Tuning a minibinder against a DUF2147 protein

The target is a DUF2147 domain-containing protein from Chromatiaceae: MMRRFRLLGILVLLVPLAAWSAEPSPVGFWLVQDGGAVVRLQEFGGVLNGRTVWMKESSYPSDDPEGRAGKPLLDDFNPNPALREHKRLGLQILSGFVPGDTPGVYSGGQVYNPRDGKTYSGTITLAGKDRLELRGYVVISLLGKTQTWTRVDPAKYGLKP

The starting design is a 90-residue minibinder: SPEFEAQRRFLLRVIRKYAKDPEDREELIDMVENPDEREGPPDVFATISEREYRRKHAPGTPQARAVEEWSRLAAILQRLLNEAKRDARQ

Structure prediction before any mutation:
Amino acid sequence: MMRRFRLLGILVLLVPLAAWSAEPSPVGFWLVQDGGAVVRLQEFGGVLNGRTVWMKESSYPSDDPEGRAGKPLLDDFNPNPALREHKRLGLQILSGFVPGDTPGVYSGGQVYNPRDGKTYSGTITLAGKDRLELRGYVVISLLGKTQTWTRVDPAKYGLKP
Amino acid sequence: SPEFEAQRRFLLRVIRKYAKDPEDREELIDMVENPDEREGPPDVFATISEREYRRKHAPGTPQARAVEEWSRLAAILQRLLNEAKRDARQ
Repeated sequence: MMRRFRLLGILVLLVPLAAWSAEPSPVGFWLVQDGGAVVRLQEFGGVLNGRTVWMKESSYPSDDPEGRAGKPLLDDFNPNPALREHKRLGLQILSGFVPGDTPGVYSGGQVYNPRDGKTYSGTITLAGKDRLELRGYVVISLLGKTQTWTRVDPAKYGLKP
Repeated sequence: SPEFEAQRRFLLRVIRKYAKDPEDREELIDMVENPDEREGPPDVFATISEREYRRKHAPGTPQARAVEEWSRLAAILQRLLNEAKRDARQ
């Protein structure tokens, strides 16, 4: 008698939310422009952040003038002395990126450079599924520089997904 | 890009109106017209080793001077922008 239950057909049409996400995601593992590091981008609560998870050279060079050869590279230019003992490997260098008005653009973020201890404003722009552009700037986005990063398989670097 | 060209035109107007020191004004105009050619914006993932980076940025090198001058000019430009914003609220 209850032949009016056609609701099952509607449920099938609502399943493929993932099919609506045609645009690529910035989440994942990215080889920086020179190949010297892999940065993992992750999203928590709508905010995109990035952490260095692999470095080609993660230790001080053999000729380090302060005798640190072979020791892990530290965040030793950090303006906060209490943070200088932290390793550069594992350091969060991208923070606070949120979706912009344009699909594939993430703005309002910060870029930390452990080589000078300075933080810059940042914008991330996806260029397809396997490339992104990171722009770091001062004052306004015109006054900056852009690097191109390439998506990589973490297994190639001994990293877990 | 059209956005960058709009920003460039706006910054040049601010510099021409508010920058009083002739040398600073000339350097600010150059920075706004040629930003990609100046040292200073983030080199978070520089292609060079720690040793090479320290050598290129040692005191007295052109790279060290460029980074310091970039920071100085950016601070001046930010002050000029703040002044322009204050005037626009009148």

The site combines an oily stretch from target V138 to L143, a strand surface carrying Y120, K145 and Q147, and charged loops bearing D63, D64, R88 and R115. The binder meets these with its first and fourth helices, a long loop, and its third helix, respectively. Every structure and binding effect described here is computed rather than measured.

Binder loop residue T47 makes a backbone hydrogen bond to target D34. Does predicted binding rise after T47->E? No, it stays about flat, and the starting design remains the working design. Glutamate keeps the same bond, which probably depends little on the side chain.

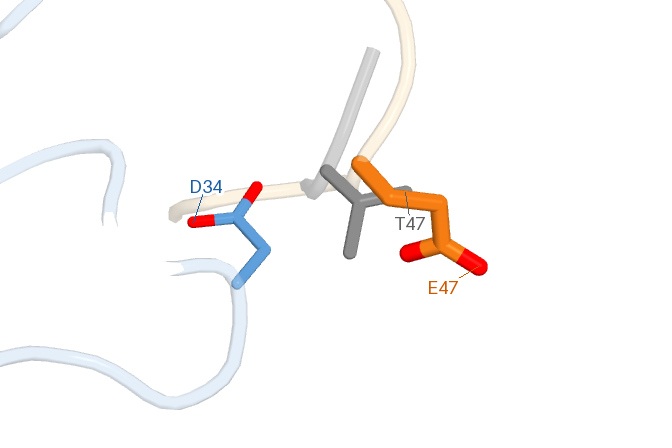
T47->E beside target D34, with the old side chain in gray, the new one in orange and the target in blue. Only one of the repeated predictions is pictured each time, with dashes for its possible hydrogen bonds; only those that persist from model to model count as bonds in the text.

In the same loop, P41 grazes target Y120 and K145, while F45 rests against target I93, L134, Q147 and W149. Do P41->R and F45->P reduce predicted affinity? No, they raise it, and both enter the working design. R41 hydrogen-bonds to the backbone of target G144 and lies against K145 despite their like charges. P45 still touches target L134 and W149 and adds a backbone hydrogen bond to Q147. The new bonds may anchor the loop, though neither substitution can be credited alone.

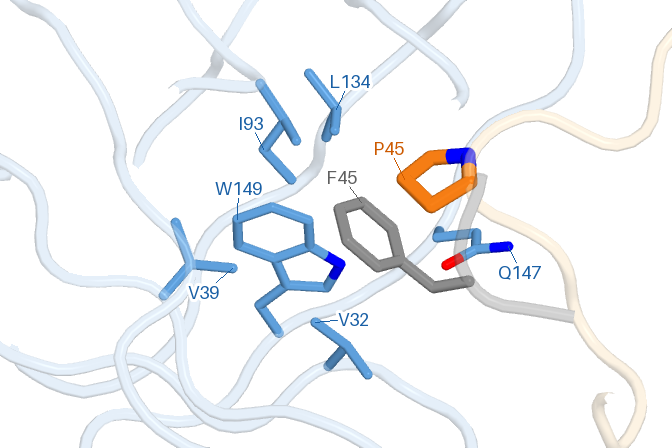
F45->P among target I93, L134, Q147 and W149.

Binder F4, in the first helix, lies against target R135, S141 and L142, and loop residue V44 against target V111, N113 and Y120. If we swap in F4->I and V44->S, does the modelled hold change? Yes, it weakens greatly, and the pair is dropped. I4 reaches only target L142, while S44 trades its old neighbours for a hydrogen bond and contact with target Q147. Lost packing at either position could be responsible.

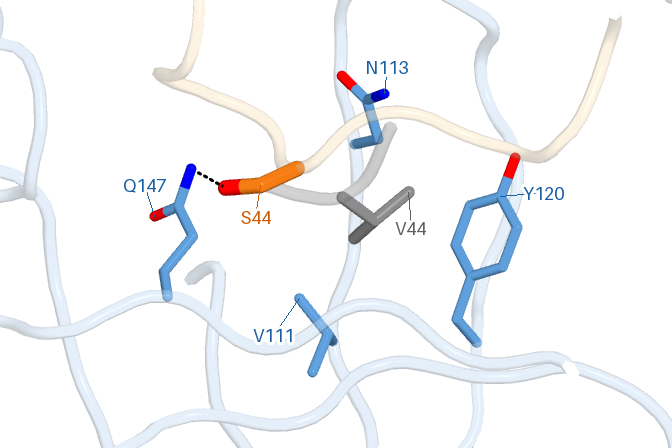
V44->S with target V111, N113, Y120 and Q147.

Binder R54, in the third helix, sits near the like charges of target R68 and R88, and F4 still covers target R135, S141 and L142. Do F4->G and R54->K loosen the predicted hold? Yes, they do, and neither is kept. K54 forms a salt bridge with target D64, but G4 scarcely reaches target L142. Losing the ring plausibly outweighs the new bridge, although the two effects are not separated.

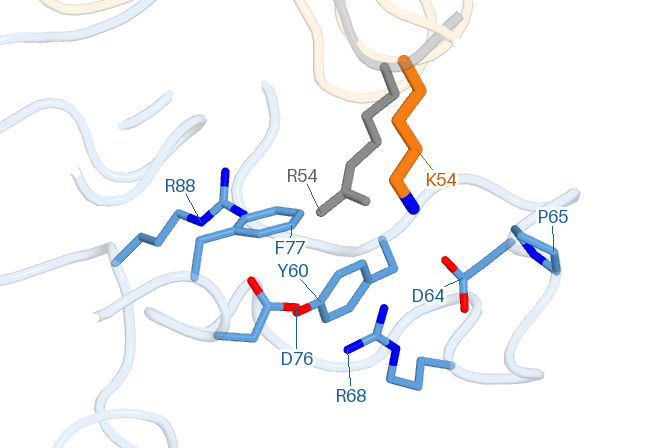
R54->K near target D64, R68 and R88.

Binder P45 touches target L134 and W149 and bonds to Q147 through its backbone. Is P45->Y favourable for predicted binding? It is roughly neutral, so proline stays. Tyrosine keeps the backbone bond, leans on target V32 and I93, and hydrogen-bonds to target T52, while binder V44 loses contact with target N113. The gains and losses may simply cancel.

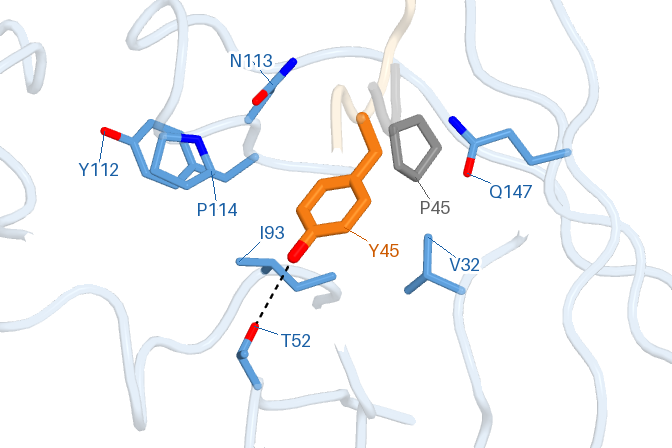
P45->Y with target V32, T52, I93 and Q147.

Binder loop residue P35 only brushes target L142 and L143. Does computed binding rise after P35->V? No, it falls sharply, and the variant is set aside. Valine settles against target L142, but the binder shifts, and its F4 loses contact with target R135 and S141. Proline's constrained backbone may help position the surrounding structure, a job that needs little direct contact.

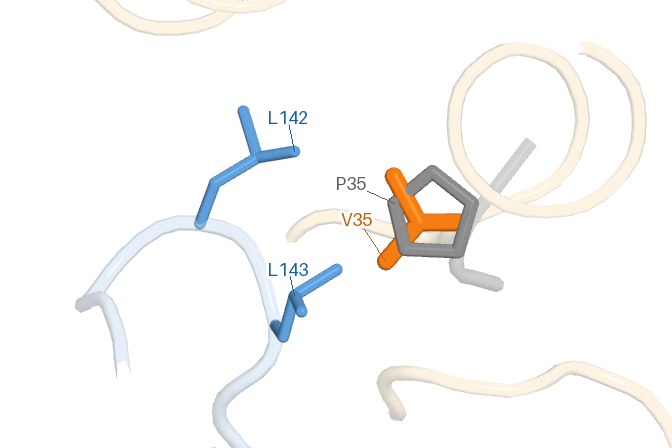
P35->V beside target L142 and L143.

Binder D43, in the loop, forms a salt bridge with target K145, and Y53, in the third helix, rests on target R115. Do D43->T and Y53->A reduce predicted affinity? Yes, by a lot, and both are discarded. T43 makes a backbone hydrogen bond to target N113 but has no charge to offer K145. A53 still touches target R115, though binder E50 loses its bridge to that arginine. The broken charge pairs are a likely cause.

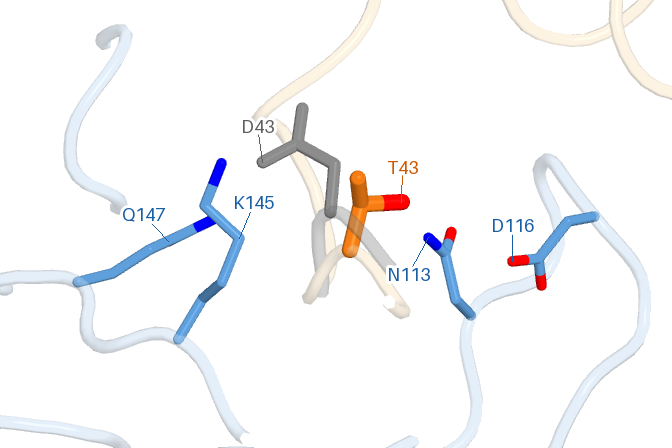
D43->T with target N113, D116, K145 and Q147.

Binder L11, in the first helix, touches target I140, while R51, in the third, pairs with target D63. With L11->K and R51->Y swapped in, is the binder expected to hold on any differently? Yes, far less well, so the working design stands. The variant has no reliable placement on the target, leaving no contacts to interpret. A charge beside an oily patch and the removal of a salt-bridging arginine are both plausible costs.

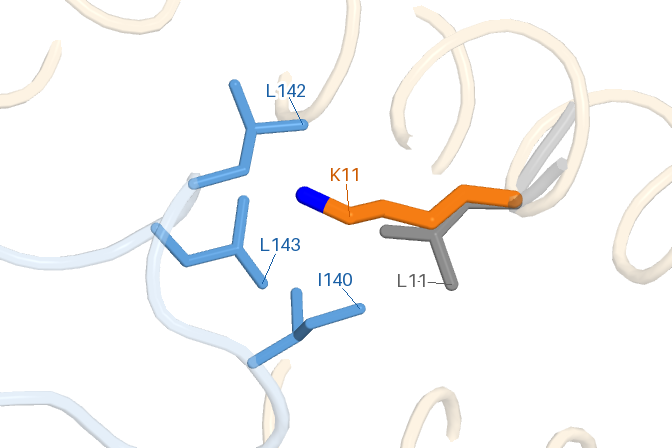
L11->K, laid onto the working design's pose, near target I140, L142 and L143.

Binder loop residue P42 sits against target Y120. Does P42->F weaken the modelled hold? Yes, it does, and proline is retained. The ring reaches target V111 and G136 as well as Y120, but binder V44 comes off target N113 and Y120, and binder R41 stops resting on target K145. The larger residue seems to win contacts at its neighbours' expense.

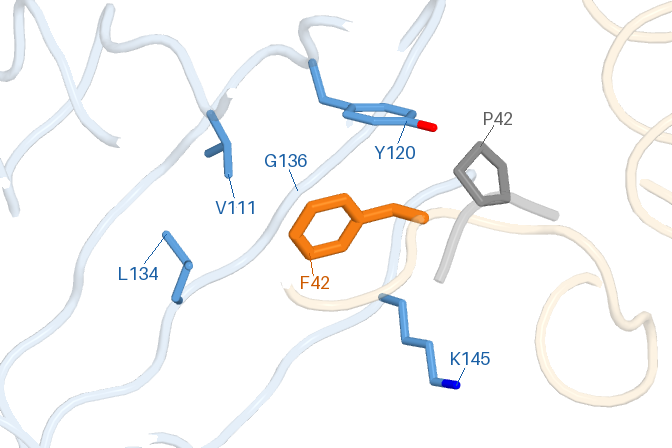
P42->F among target V111, Y120, G136 and K145.

In the working design, T47 now just skims target Q33, D34 and Q147. Is T47->K a favourable change in the prediction? It makes little difference and is not adopted. Lysine lies against target Q147. With both charges tolerated, this side chain probably contributes little.

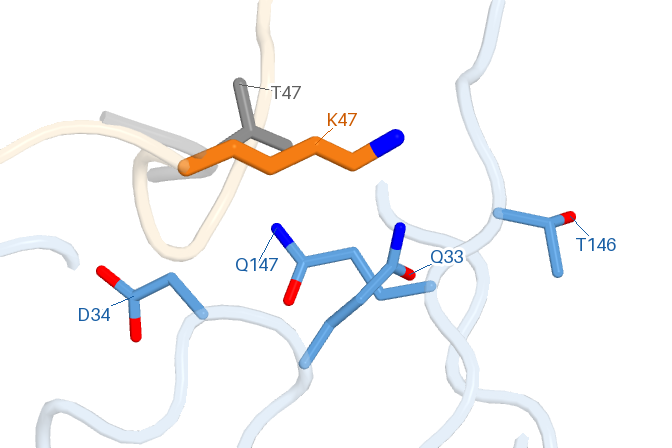
T47->K near target Q33, D34 and Q147.

Binder F4 rests on target R135, S141 and L142. Does predicted binding rise after F4->Y? Yes, it rises, and tyrosine joins the working design. It keeps those contacts and adds a hydrogen bond to target R135. Farther away, binder T47 and R51 gain hydrogen bonds to target D34 and S62, respectively. The likely advantage is a polar group added without giving up the ring's packing.

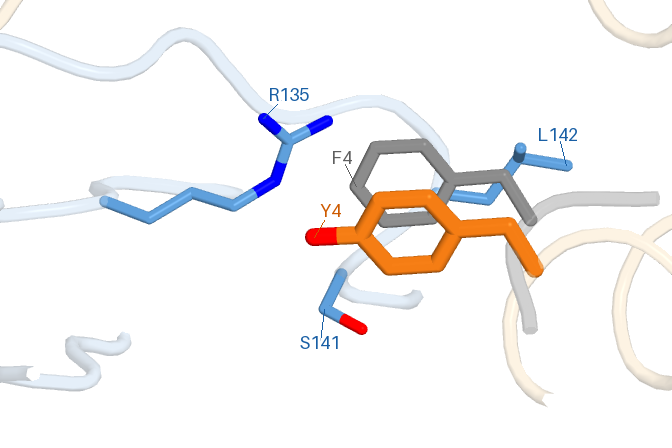
F4->Y with target R135, S141 and L142.

Binder D43 pairs with target K145 and now hydrogen-bonds to Q147, while binder R54 bridges to target D64. Do D43->T and R54->P reduce computed affinity? Yes, severely, and neither is carried forward. The binder shifts, leaving T43 only glancing contact with target K145 and placing P54 against target D76 and F77. Both salt bridges are gone, and proline may also distort the third helix.

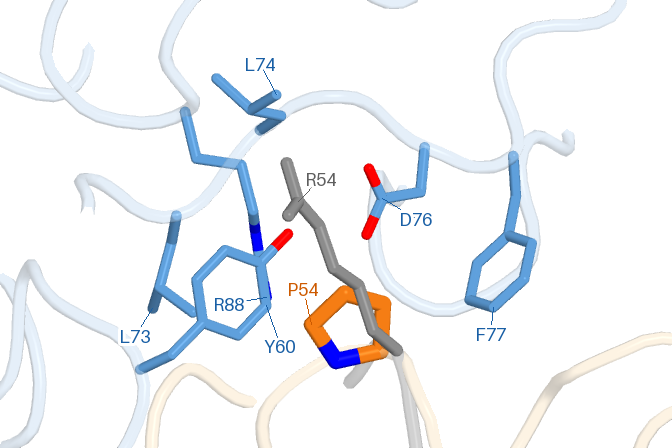
R54->P, with the old binder laid onto the new pose, near target L73, D76, F77 and R88.

Binder S49, at the loop's end, lightly touches target E57 and R115. Its neighbour E50 nestles against target P61 and L73 and bridges to R88 and R115. If we swap in S49->E and E50->D, does the predicted hold change? Yes, it becomes much weaker, and the pair is dropped. D50 keeps only the bridge to target R115, and binder I48 loses its backbone bond to that residue. Aspartate may be too short to serve both arginines, while E49 puts an acid near target E57.

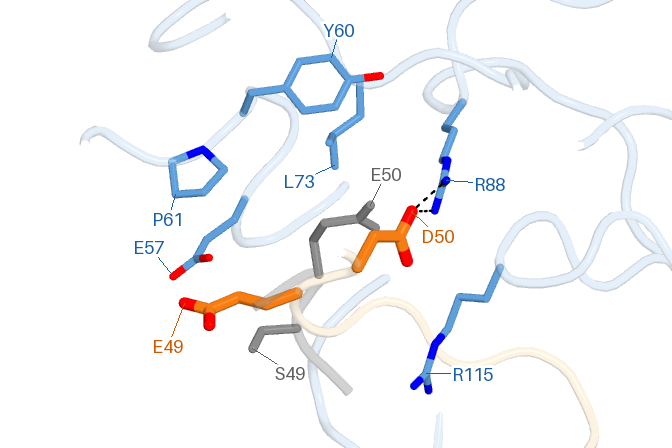
E50->D and S49->E among target E57, P61, L73, R88 and R115.

Binder D43 still engages target K145 and Q147. Does D43->A alone loosen the modelled hold? Yes, greatly, so aspartate stays. Alanine makes neither the salt bridge nor the hydrogen bond, and binder P45 loses its backbone bond to target Q147. The acid appears to keep this loop aligned, which could also explain the two variants carrying threonine here.

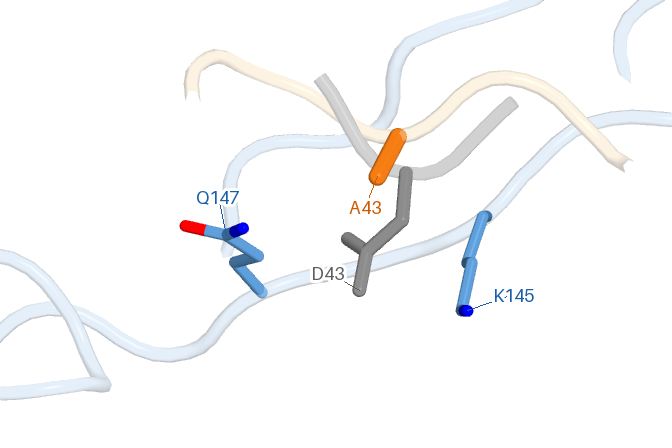
D43->A beside target K145 and Q147.

Binder V44 touches target N113 and Y120 and makes a backbone bond to Q147. Binder R51 rests on target P61, hydrogen-bonds to S62 and pairs with D63. Are V44->I and R51->E favourable for predicted binding? No, they are strongly unfavourable, and both are left out. No dependable pose emerges, so contacts cannot explain the result. Glutamate may be repelled by target D63 and D64, and isoleucine may crowd the loop.

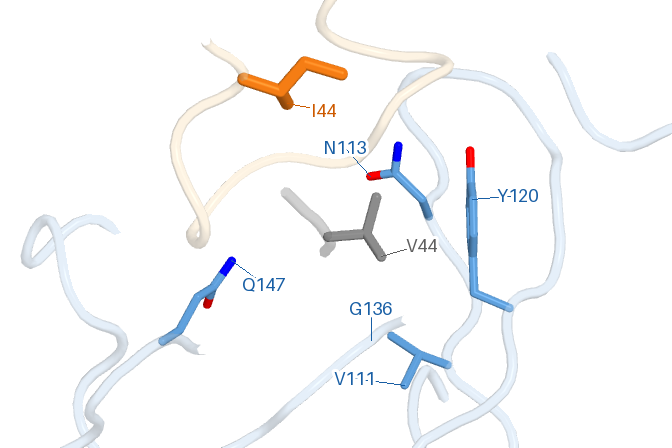
V44->I, laid onto the working design's pose, near target V111, N113, Y120 and Q147.

The best design overall carries P41->R, F45->P and F4->Y, has a confidently modelled interface, and is predicted to bind far better than the start: SPEYEAQRRFLLRVIRKYAKDPEDREELIDMVENPDEREGRPDVPATISEREYRRKHAPGTPQARAVEEWSRLAAILQRLLNEAKRDARQ

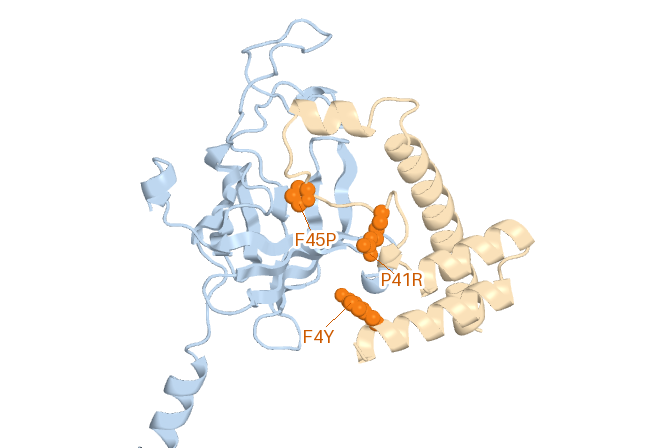
The final complex, with the target in pale blue, the binder in pale orange, and the substituted side chains Y4, R41 and P45 as orange spheres.

Against this target, the predictions favour an aromatic ring at binder position 4, preferably tyrosine, to cover target S141 and L142 and bond to R135. In the binder's loop they favour an acid at 43 facing target K145 and Q147, and prolines at 35 and 42. Arginine at 41 and proline at 45 help as a pair, though 45 also accepts tyrosine, and 47 tolerates either charge.

Paired substitutions suggest, less firmly, keeping binder L11 and V44 for packing, E50 long enough to reach target R88 and R115, and positive side chains at binder 51 and 54 opposite target D63 and D64. The predictions argue against shrinking the ring at 4, adding bulk at 42, or breaking the charge pairs made by the loop and third helix.